# Design review: a nanobody against an ASCH domain-containing protein

The target is an ASCH domain-containing protein from Micrococcales.

Target sequence: MSPDVAPDAAAPADLTAAARLWRAYLDASGDPDGPWTVDRFAVTAAYATEIAAWVRTRGKRTTCDLVTSYLAGRGHVPEVGDRWVLVDGDGAPVHVLRTTHVRVGVLDDGDEAFALAEGDGSYDAWRAAHLDYLGELCVGRGEVFDPAATPVVLETFEVLASAPEQEPVPGQETGPGRVG

Starting nanobody, numbered sequentially: QVQLVESGGGLVQAGDSLRLSCAASGRTENIIMVAWFRQAPGKEREFVAAIFLPTDKTYYADSVRGRFTISKDNAKNTVNLRMNSLKSEDTAIYYCAAYVEDPSEDDYLVVLLAYWGQGTQVTVSS

Here is the predicted structure of the unmutated complex.
């Protein structure tokens, strides 16, 4: 019998919806079309959805993942200027992002400012969460995560566009609405 | 600036071994990682192997794990890919890439730059 499987994996990305968000971004911004990719912040559906929401709810602007996750899964390490569509655990697009800074180092190269911008709440919470998450990824690959030796990508990004959201805006009522 | 030159490609038979080399010149002290990629005709470029220089950790694509070995030769300033038990599926142009951390004009910004070689052909006949 198979051993216990990983928690529920995130759904495949909805590439049609991602392309629609990409198009809407181009139309609204006037930015040139160009290469773009699709990605998420975590491999499990629940965590991917939760962490994606932190971009809006906690001002998340940094992310950290294994170098091998990029090389083996995406075929490249992020570079400054790369644009991509963030998807949640259901594969739904939520933001168009642009990479603004990249460092390849080890987990402990993430300083307090980087850690706070991840949204975990503190440096200690960030480090503990990433030890757990990256450790589980490595175990699943038959490897051991070493926070002093295993290479990670430490990435900063900006938000270029967001998918529509039905949450009330501050100061705005939710009634039927004529605007104007 | 970093320049990369790959060498060691050629025509071999299935089961043979080859050793590719990636020679780096220029400002090489800031290279933090070297990776090998390959691209077969009509296919997308795919990751093969990488070495993270500060800690010498190595990583391999599943398709080559156990057959290929990436290593650093400090005396020659090269990163090498030893390819054993070659298969026809390994036929491709092999590229090395160097990832360089270069401070921007802002003192605390670090920009990761990728430099690529021109590639070396490996052909494995059955």
């Amino acid at each position: 019998m198979s051993p216990d499987v990983a928690p529920d994996a995130a759904a495949p990305a909805d590439l049609t919806a991602a392309a629609r968000l990409w198009r809407a971004y181009l139309d609204a911004s006037g930015d040139p079309d160009g290469p773009w990719t699709v990605d998420r912040f975590a491999v499990t559906a629940a965590y991917a959805t939760e962490i994606a929401a932190w971009v809006r709810t906690r001002g998340k602007r940094t992310t950290c993942d294994l170098v091998t996750s990029y090389l083996a899964g995406r075929g490249h390490v992020p570079e400054v200027g790369d644009r991509w569509v963030l998807v949640d655990g259901d594969g739904a697009p939520v933001h168009v992002l642009r990479t603004t800074h990249v460092r390849v180092g080890v987990l402990d190269d993430g300083d307090e400012a980087f850690a706070l911008a991840e949204g975990d709440g503190s440096y200690d919470a960030w480090r503990a969460a990433h030890l757990d998450y990256l450790g589980e990824l490595c175990v699943g690959r038959g490897e051991v995560f070493d926070p002093a030796a295993t290479p990670v990508v430490l990435e900063t990004f900006e938000v270029l566009a967001s998918a529509p959201e039905q949450e009330p805006v501050p100061g705005q009522e939710t009634g039927p609405g004529r605007v104007g | 600036q970093v320049q990369l030159v790959e060498s060691g490609g050629g025509l071999v038979q299935a089961g043979d071994s080859l050793r590719l080399s990636c020679a780096a010149s220029g400002r090489t002290e800031n290279i933090i990682m070297v990776a090998w990629f390959r691209q077969a005709p009509g296919k997308e470029r795919e990751f093969v192997a990488a070495i993270f220089l500060p800690t010498d950790k190595t990583y391999y694509a599943d398709s080559v794990r156990g057959r290929f070995t990436i290593s650093k030769d400090n005396a020659k300033n090269t990163v090498n890919l030893r390819m054993n038990s070659l298969k026809s599926e390994d036929t491709a142009i092999y590229y090395c890439a160097a990832y360089v951390e270069d401070p921007s004009e802002d003192d605390y910004l670090v920009v990761l730059l990728a430099y690529w070689g021109q590639g070396t052909q490996v052909t494995v006949s059955s």

Every structure and binding outcome here is computed, not measured.

## Step 1: T55->N, Y99->L, V111->K

Binder T55 hydrogen-bonds to the backbone of target A149, Y99 rests on target V77, and V111 grazes target V80 and V102. With these changes in place, predicted binding is worse than for the starting design. The variant cannot be placed reliably, so contacts offer no explanation.

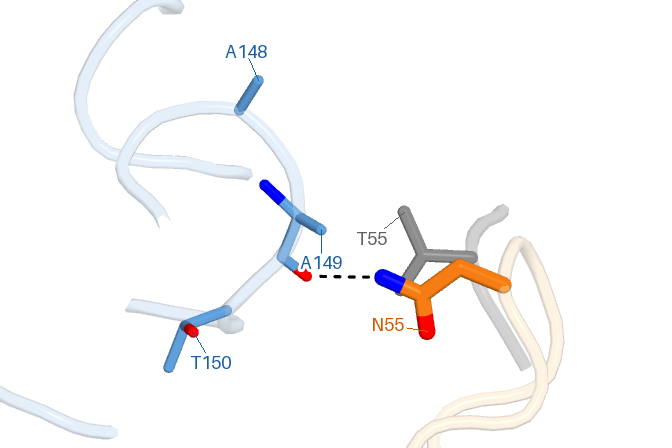
T55->N beside target A148, A149 and T150, with the old side chain gray, the new orange and the target blue. These views use one predicted model apiece and draw its polar contacts as dashes; the description keeps to bonds found in a majority of the models.

## Step 2: V110->G, L113->R

In CDR3, V110 brushes target V102, while L113 has no steady contact. Set against the starting design, the pair is predicted to bind better and is kept. G110 lightly touches the target's H101–R103 strand, and R113 brushes target E79. Glycine may ease the loop against the strand, and arginine may add charge attraction, but neither is tested alone.

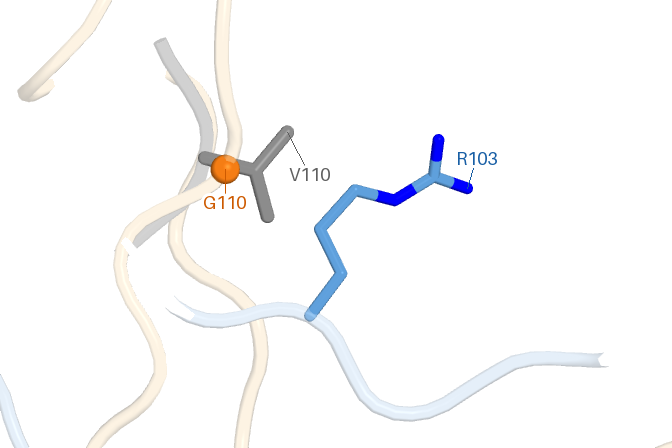
V110->G beside target R103.

## Step 3: Y59->R, L112->I

Y59 in CDR2 lies against target T68 and P151. L112 in CDR3 covers target V102 and V104, sharing a backbone hydrogen bond with the former. The predicted outcome is a large loss of binding relative to the best design so far. No reliable complex emerges; added charge or altered branching could each spoil a close fit.

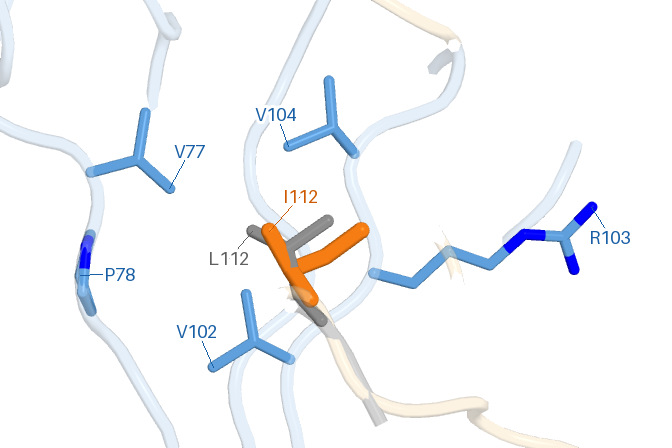
L112->I among target V77, V102 and V104.

## Step 4: Y99->L, E101->Q, A114->V

In CDR3, Y99 meets target V77, E101 forms a salt bridge with target R103, and A114 skims target E79. With all three changed, predicted engagement exceeds that of the best design so far, and they carry forward.

Q101 contacts target R103 and V104, hydrogen-bonding to the latter's backbone. V114 settles against target E79, while L99 makes only light contacts. These CDR3 gains may outweigh the lost salt bridge and contacts shed by binder F52 and T55, though no single change can be credited.

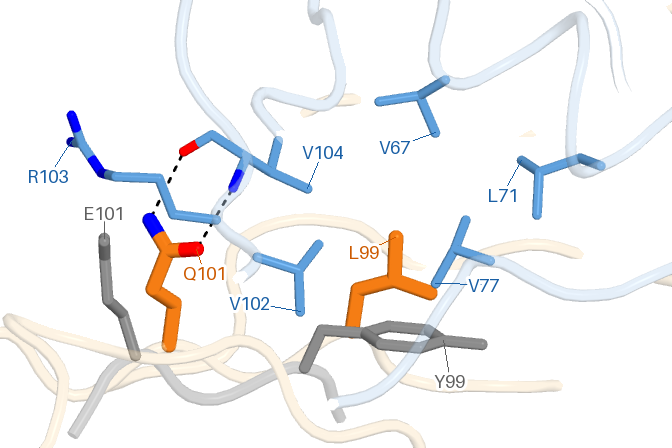
E101->Q and Y99->L near target V67, V77, R103 and V104.

## Step 5: F52->L, Y108->D, L112->T

Binder F52 contacts target P151, Y108 meets target H101, and L112 nestles among target V77, V102 and V104. Compared with the best design so far, predicted binding is far worse. L52 keeps its contact, but D108 only grazes the histidine, and T112 loses target V77 and the backbone pairing with target V102. Reduced hydrophobic burial is a plausible cause.

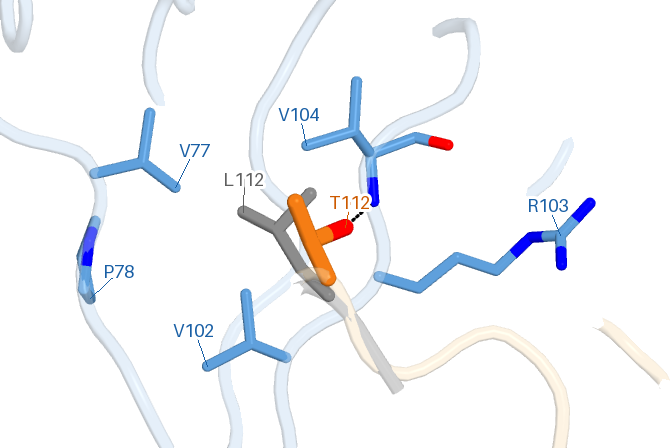
L112->T among target V77, V102 and V104.

## Step 6: I32->E

I32 in CDR1 leans on target V104. The predicted outcome is no real change in binding, so I32 stays. E32 reaches the same valine; binder F52 gains contacts along target V104–V106, while binder Q101 lets go of V104. These shifts may cancel.

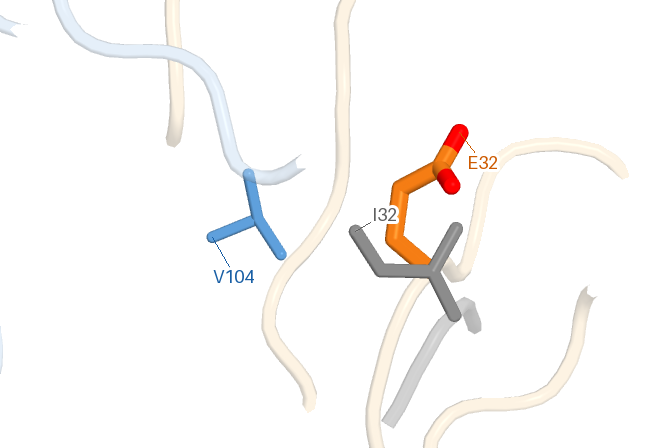
I32->E beside target V104.

## Step 7: K57->G

K57 in CDR2 lightly touches target D146 and A149. With glycine in place, the target is predicted to be engaged better than by the best design so far, and the change is kept. G57 has no steady contact, while binder L109 gains one with target R103. Glycine may relax CDR2, but the contacts do not clearly explain the gain.

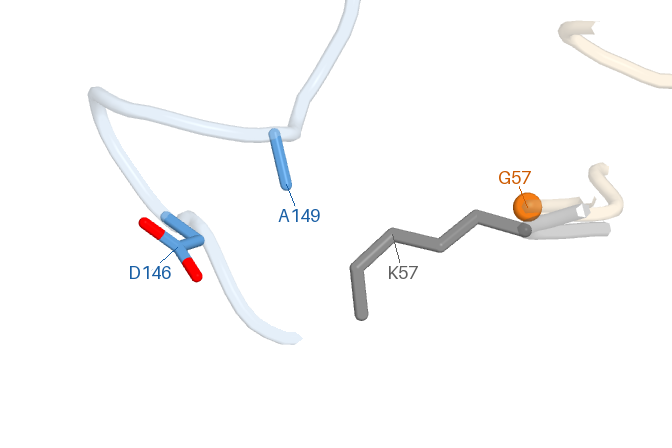
K57->G near target D146 and A149.

## Step 8: L109->W

L109 in CDR3 rests against target R103. Set beside the best design so far, the variant is equivalent in predicted binding and is not adopted. W109 meets target H101, which binder Y108 releases, so one aromatic contact seems to replace another.

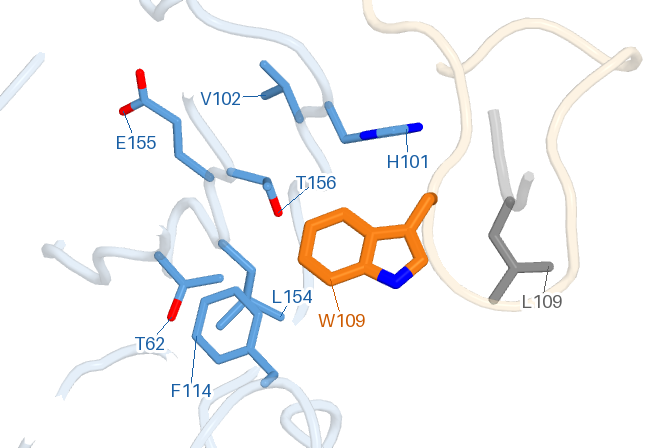
L109->W near target H101, V102 and L154, with the old binder laid onto the new pose.

## Step 9: L109->D

The same leucine, next to target R103, becomes acidic. The expected result is essentially unchanged binding, and L109 stays. D109 only skims target V80, T100 and H101, and binder Y108 again leaves the histidine. Position 109 appears tolerant of very different chemistry.

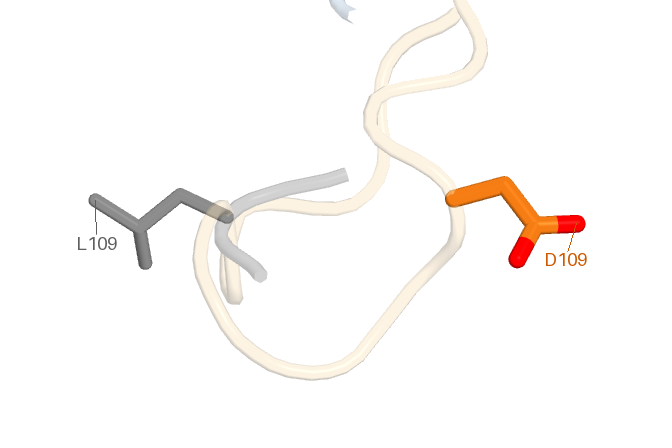
L109->D, with the old binder laid onto the new pose and no target residue near enough to draw.

## Step 10: V111->K, V114->A

Binder V111 grazes target V80, H101 and V102, and V114 sits against target E79. With both changed, predicted engagement matches the best design so far, which stands. Neither new residue holds a contact, and binder L112 loses target V77. A restored hydrogen bond from binder T55 to target A149 may compensate.

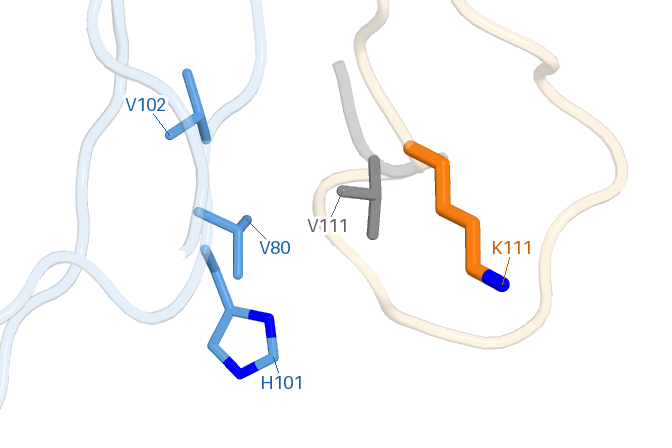
V111->K near target V80, H101 and V102.

## Step 11: N30->G, V111->K

N30 in CDR1 has no steady contact, and binder V111 brushes target V80, H101 and V102. Against the best design so far, the pair is predicted to bind far worse. Neither replacement engages the target, and binder Y108 and L109 lose their contacts. Since K111 is tolerated in step 10, glycine may loosen CDR1, although the backgrounds differ.

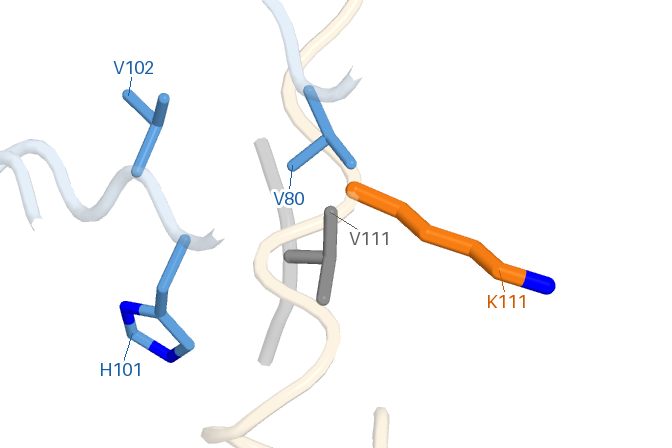
V111->K beside target V80, H101 and V102.

## Step 12: E29->D, L109->D, V111->K

E29 in CDR1 lacks a steady partner, L109 meets target R103, and V111 skims target V80, H101 and V102. The computed outcome is a large loss of binding. None of the new residues holds a contact. D109 and K111 are each tolerated elsewhere, so their combination or D29 may be responsible; the contacts do not say which.

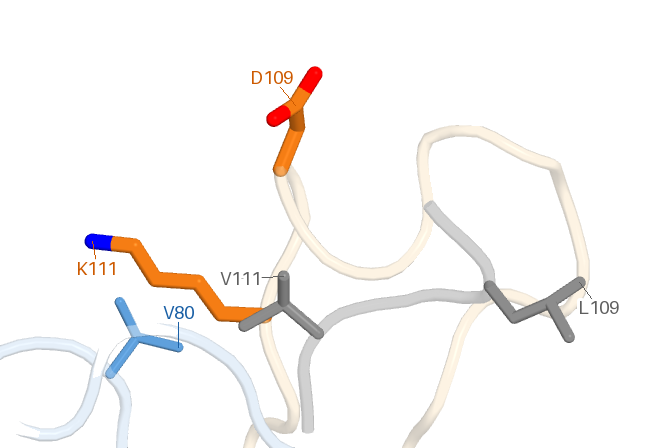
L109->D and V111->K near target V80, with the old binder laid onto the new pose.

## Step 13: E105->D

E105 in CDR3 makes no lasting contact. With the shorter acid in place, the target is predicted to be engaged about as well as before, and E105 stays. D105 also has no partner. Binder Y108 and L109 lose their contacts, suggesting that these are dispensable.

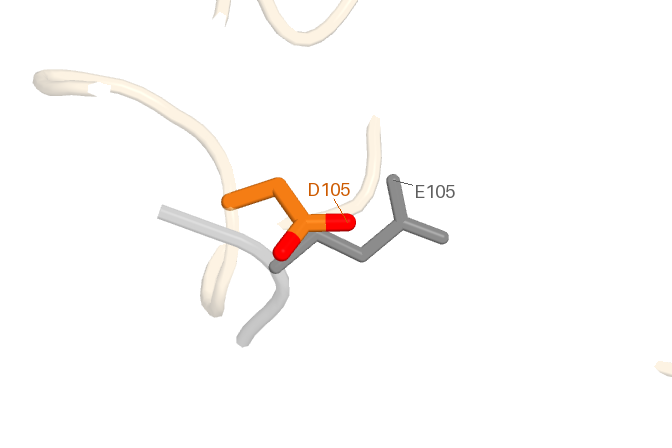
E105->D, with no target residue close enough to draw.

## Step 14: T55->S, E105->D

T55 in CDR2 rests on target A149, while binder E105 has no steady contact. Relative to the best design so far, predicted binding is worse. Yet S55 keeps the contact and hydrogen-bonds to that alanine's backbone. Because D105 alone is neutral, serine is the likelier cause, perhaps through loss of threonine's methyl group.

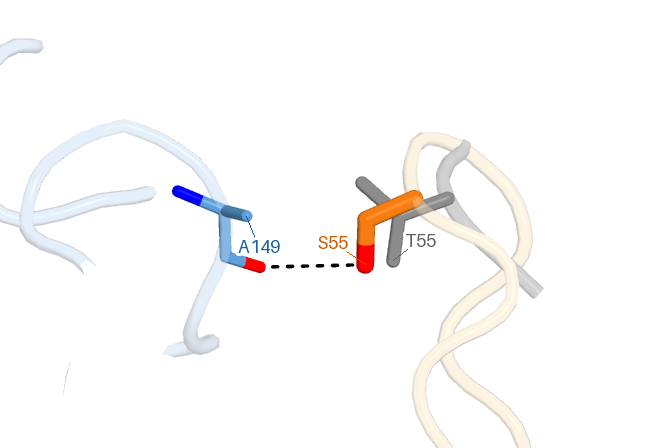
T55->S beside target A149.

## Step 15: F52->W, Y59->S, Q101->M

Binder F52 and Y59 share target P151 and also touch target V106 and T68, respectively. Binder Q101 hydrogen-bonds to the backbone of target V104. The predicted outcome is a large loss of binding, with no dependable placement. Crowding at 52, a missing ring at 59 and a lost hydrogen bond at 101 could all contribute.

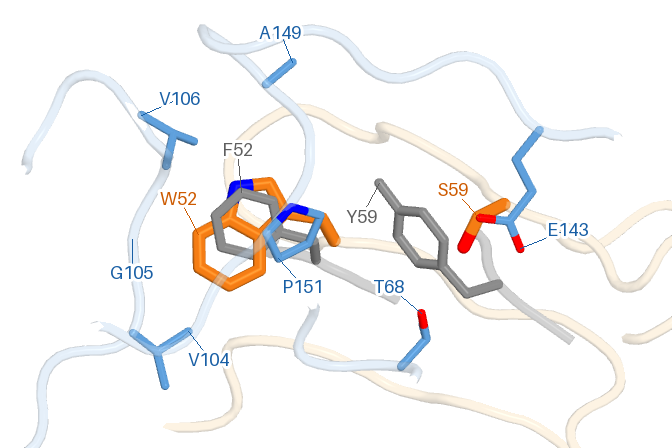
F52->W and Y59->S near target T68, V106 and P151.

## Step 16: Y59->F

Binder Y59, against target T68 and P151, gives up only its hydroxyl. With phenylalanine in place, modelled engagement falls far below that of the best design so far. F59 retains both contacts, so ring packing does not explain the loss. The hydroxyl appears important, possibly for a polar interaction not evident in the contacts.

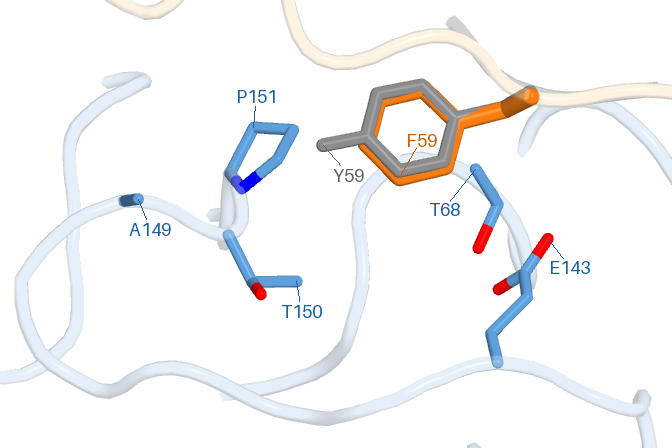
Y59->F among target T68, E143 and P151.

## Step 17: F52->D, Y59->V, Y108->F

Binder F52 and Y59 together cover target T68, V106 and P151, and Y108 meets target H101. Compared with the best design so far, the variant is predicted to bind far worse and finds no reliable position. Removing both CDR2 rings and putting a charge against a largely nonpolar patch is the likely cost.

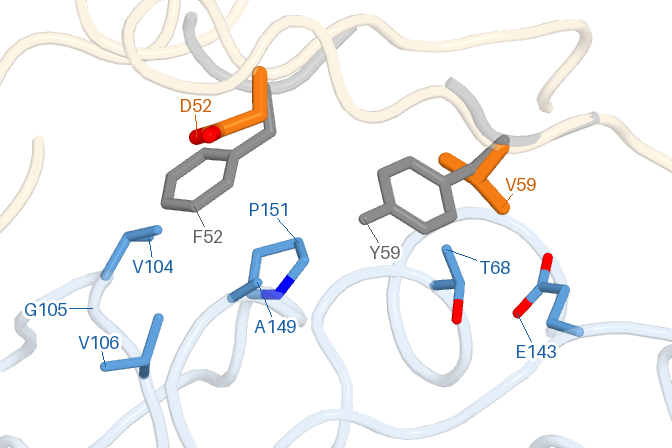
Y59->V and F52->D near target T68, V106 and P151, with the variant laid onto the earlier design's pose.

## Step 18: Q101->P, G110->Y

Binder Q101 hydrogen-bonds to target V104, and the backbone of G110 to target H101. The expected outcome is a large loss of binding, and the complex is too uncertain to interpret. Proline removes the side-chain amide, and tyrosine may not fit where glycine does, so either could unseat CDR3.

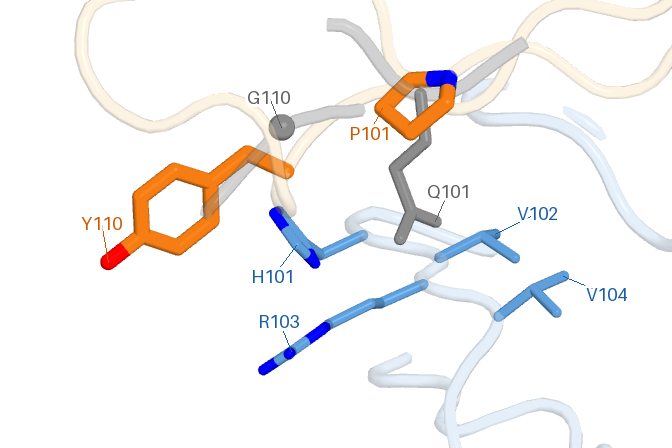
G110->Y and Q101->P along target H101–V104, with the variant laid onto the earlier design's pose.

## The resulting design

The best design comes from step 7 and carries K57->G, Y99->L, E101->Q, V110->G, L113->R and A114->V. It is predicted to bind far better than the start, with a confidently modelled interface.

Final sequence: QVQLVESGGGLVQAGDSLRLSCAASGRTENIIMVAWFRQAPGKEREFVAAIFLPTDGTYYADSVRGRFTISKDNAKNTVNLRMNSLKSEDTAIYYCAALVQDPSEDDYLGVLRVYWGQGTQVTVSS

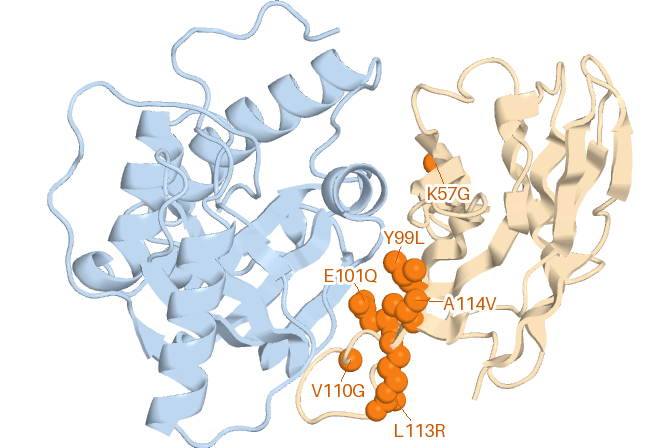
The final complex, with the target pale blue, the binder pale orange and changed side chains as orange spheres.

## What this target wants

The predictions favor a CDR3 fitted along the target's H101–V104 strand. That means leucine at binder 112 among target V77, V102 and V104, glutamine at 101 reaching the target backbone, and glycine at 110. Binder R113 and V114 appear to suit target E79, although these CDR3 preferences all come from grouped changes.

In CDR2, they favor F52 and Y59 around target P151, threonine at 55, and glycine over lysine at 57. Binder M33, F37 and F47 add hydrophobic contacts with the target's helical V67, L71 and A72, but are never varied.

Binder positions 32, 105 and 109 tolerate the single changes tried. The predictions argue most directly against removing the Y59 hydroxyl. Less directly, they disfavor replacing F52 or L112, or combining K111 with changes at 29 or 30.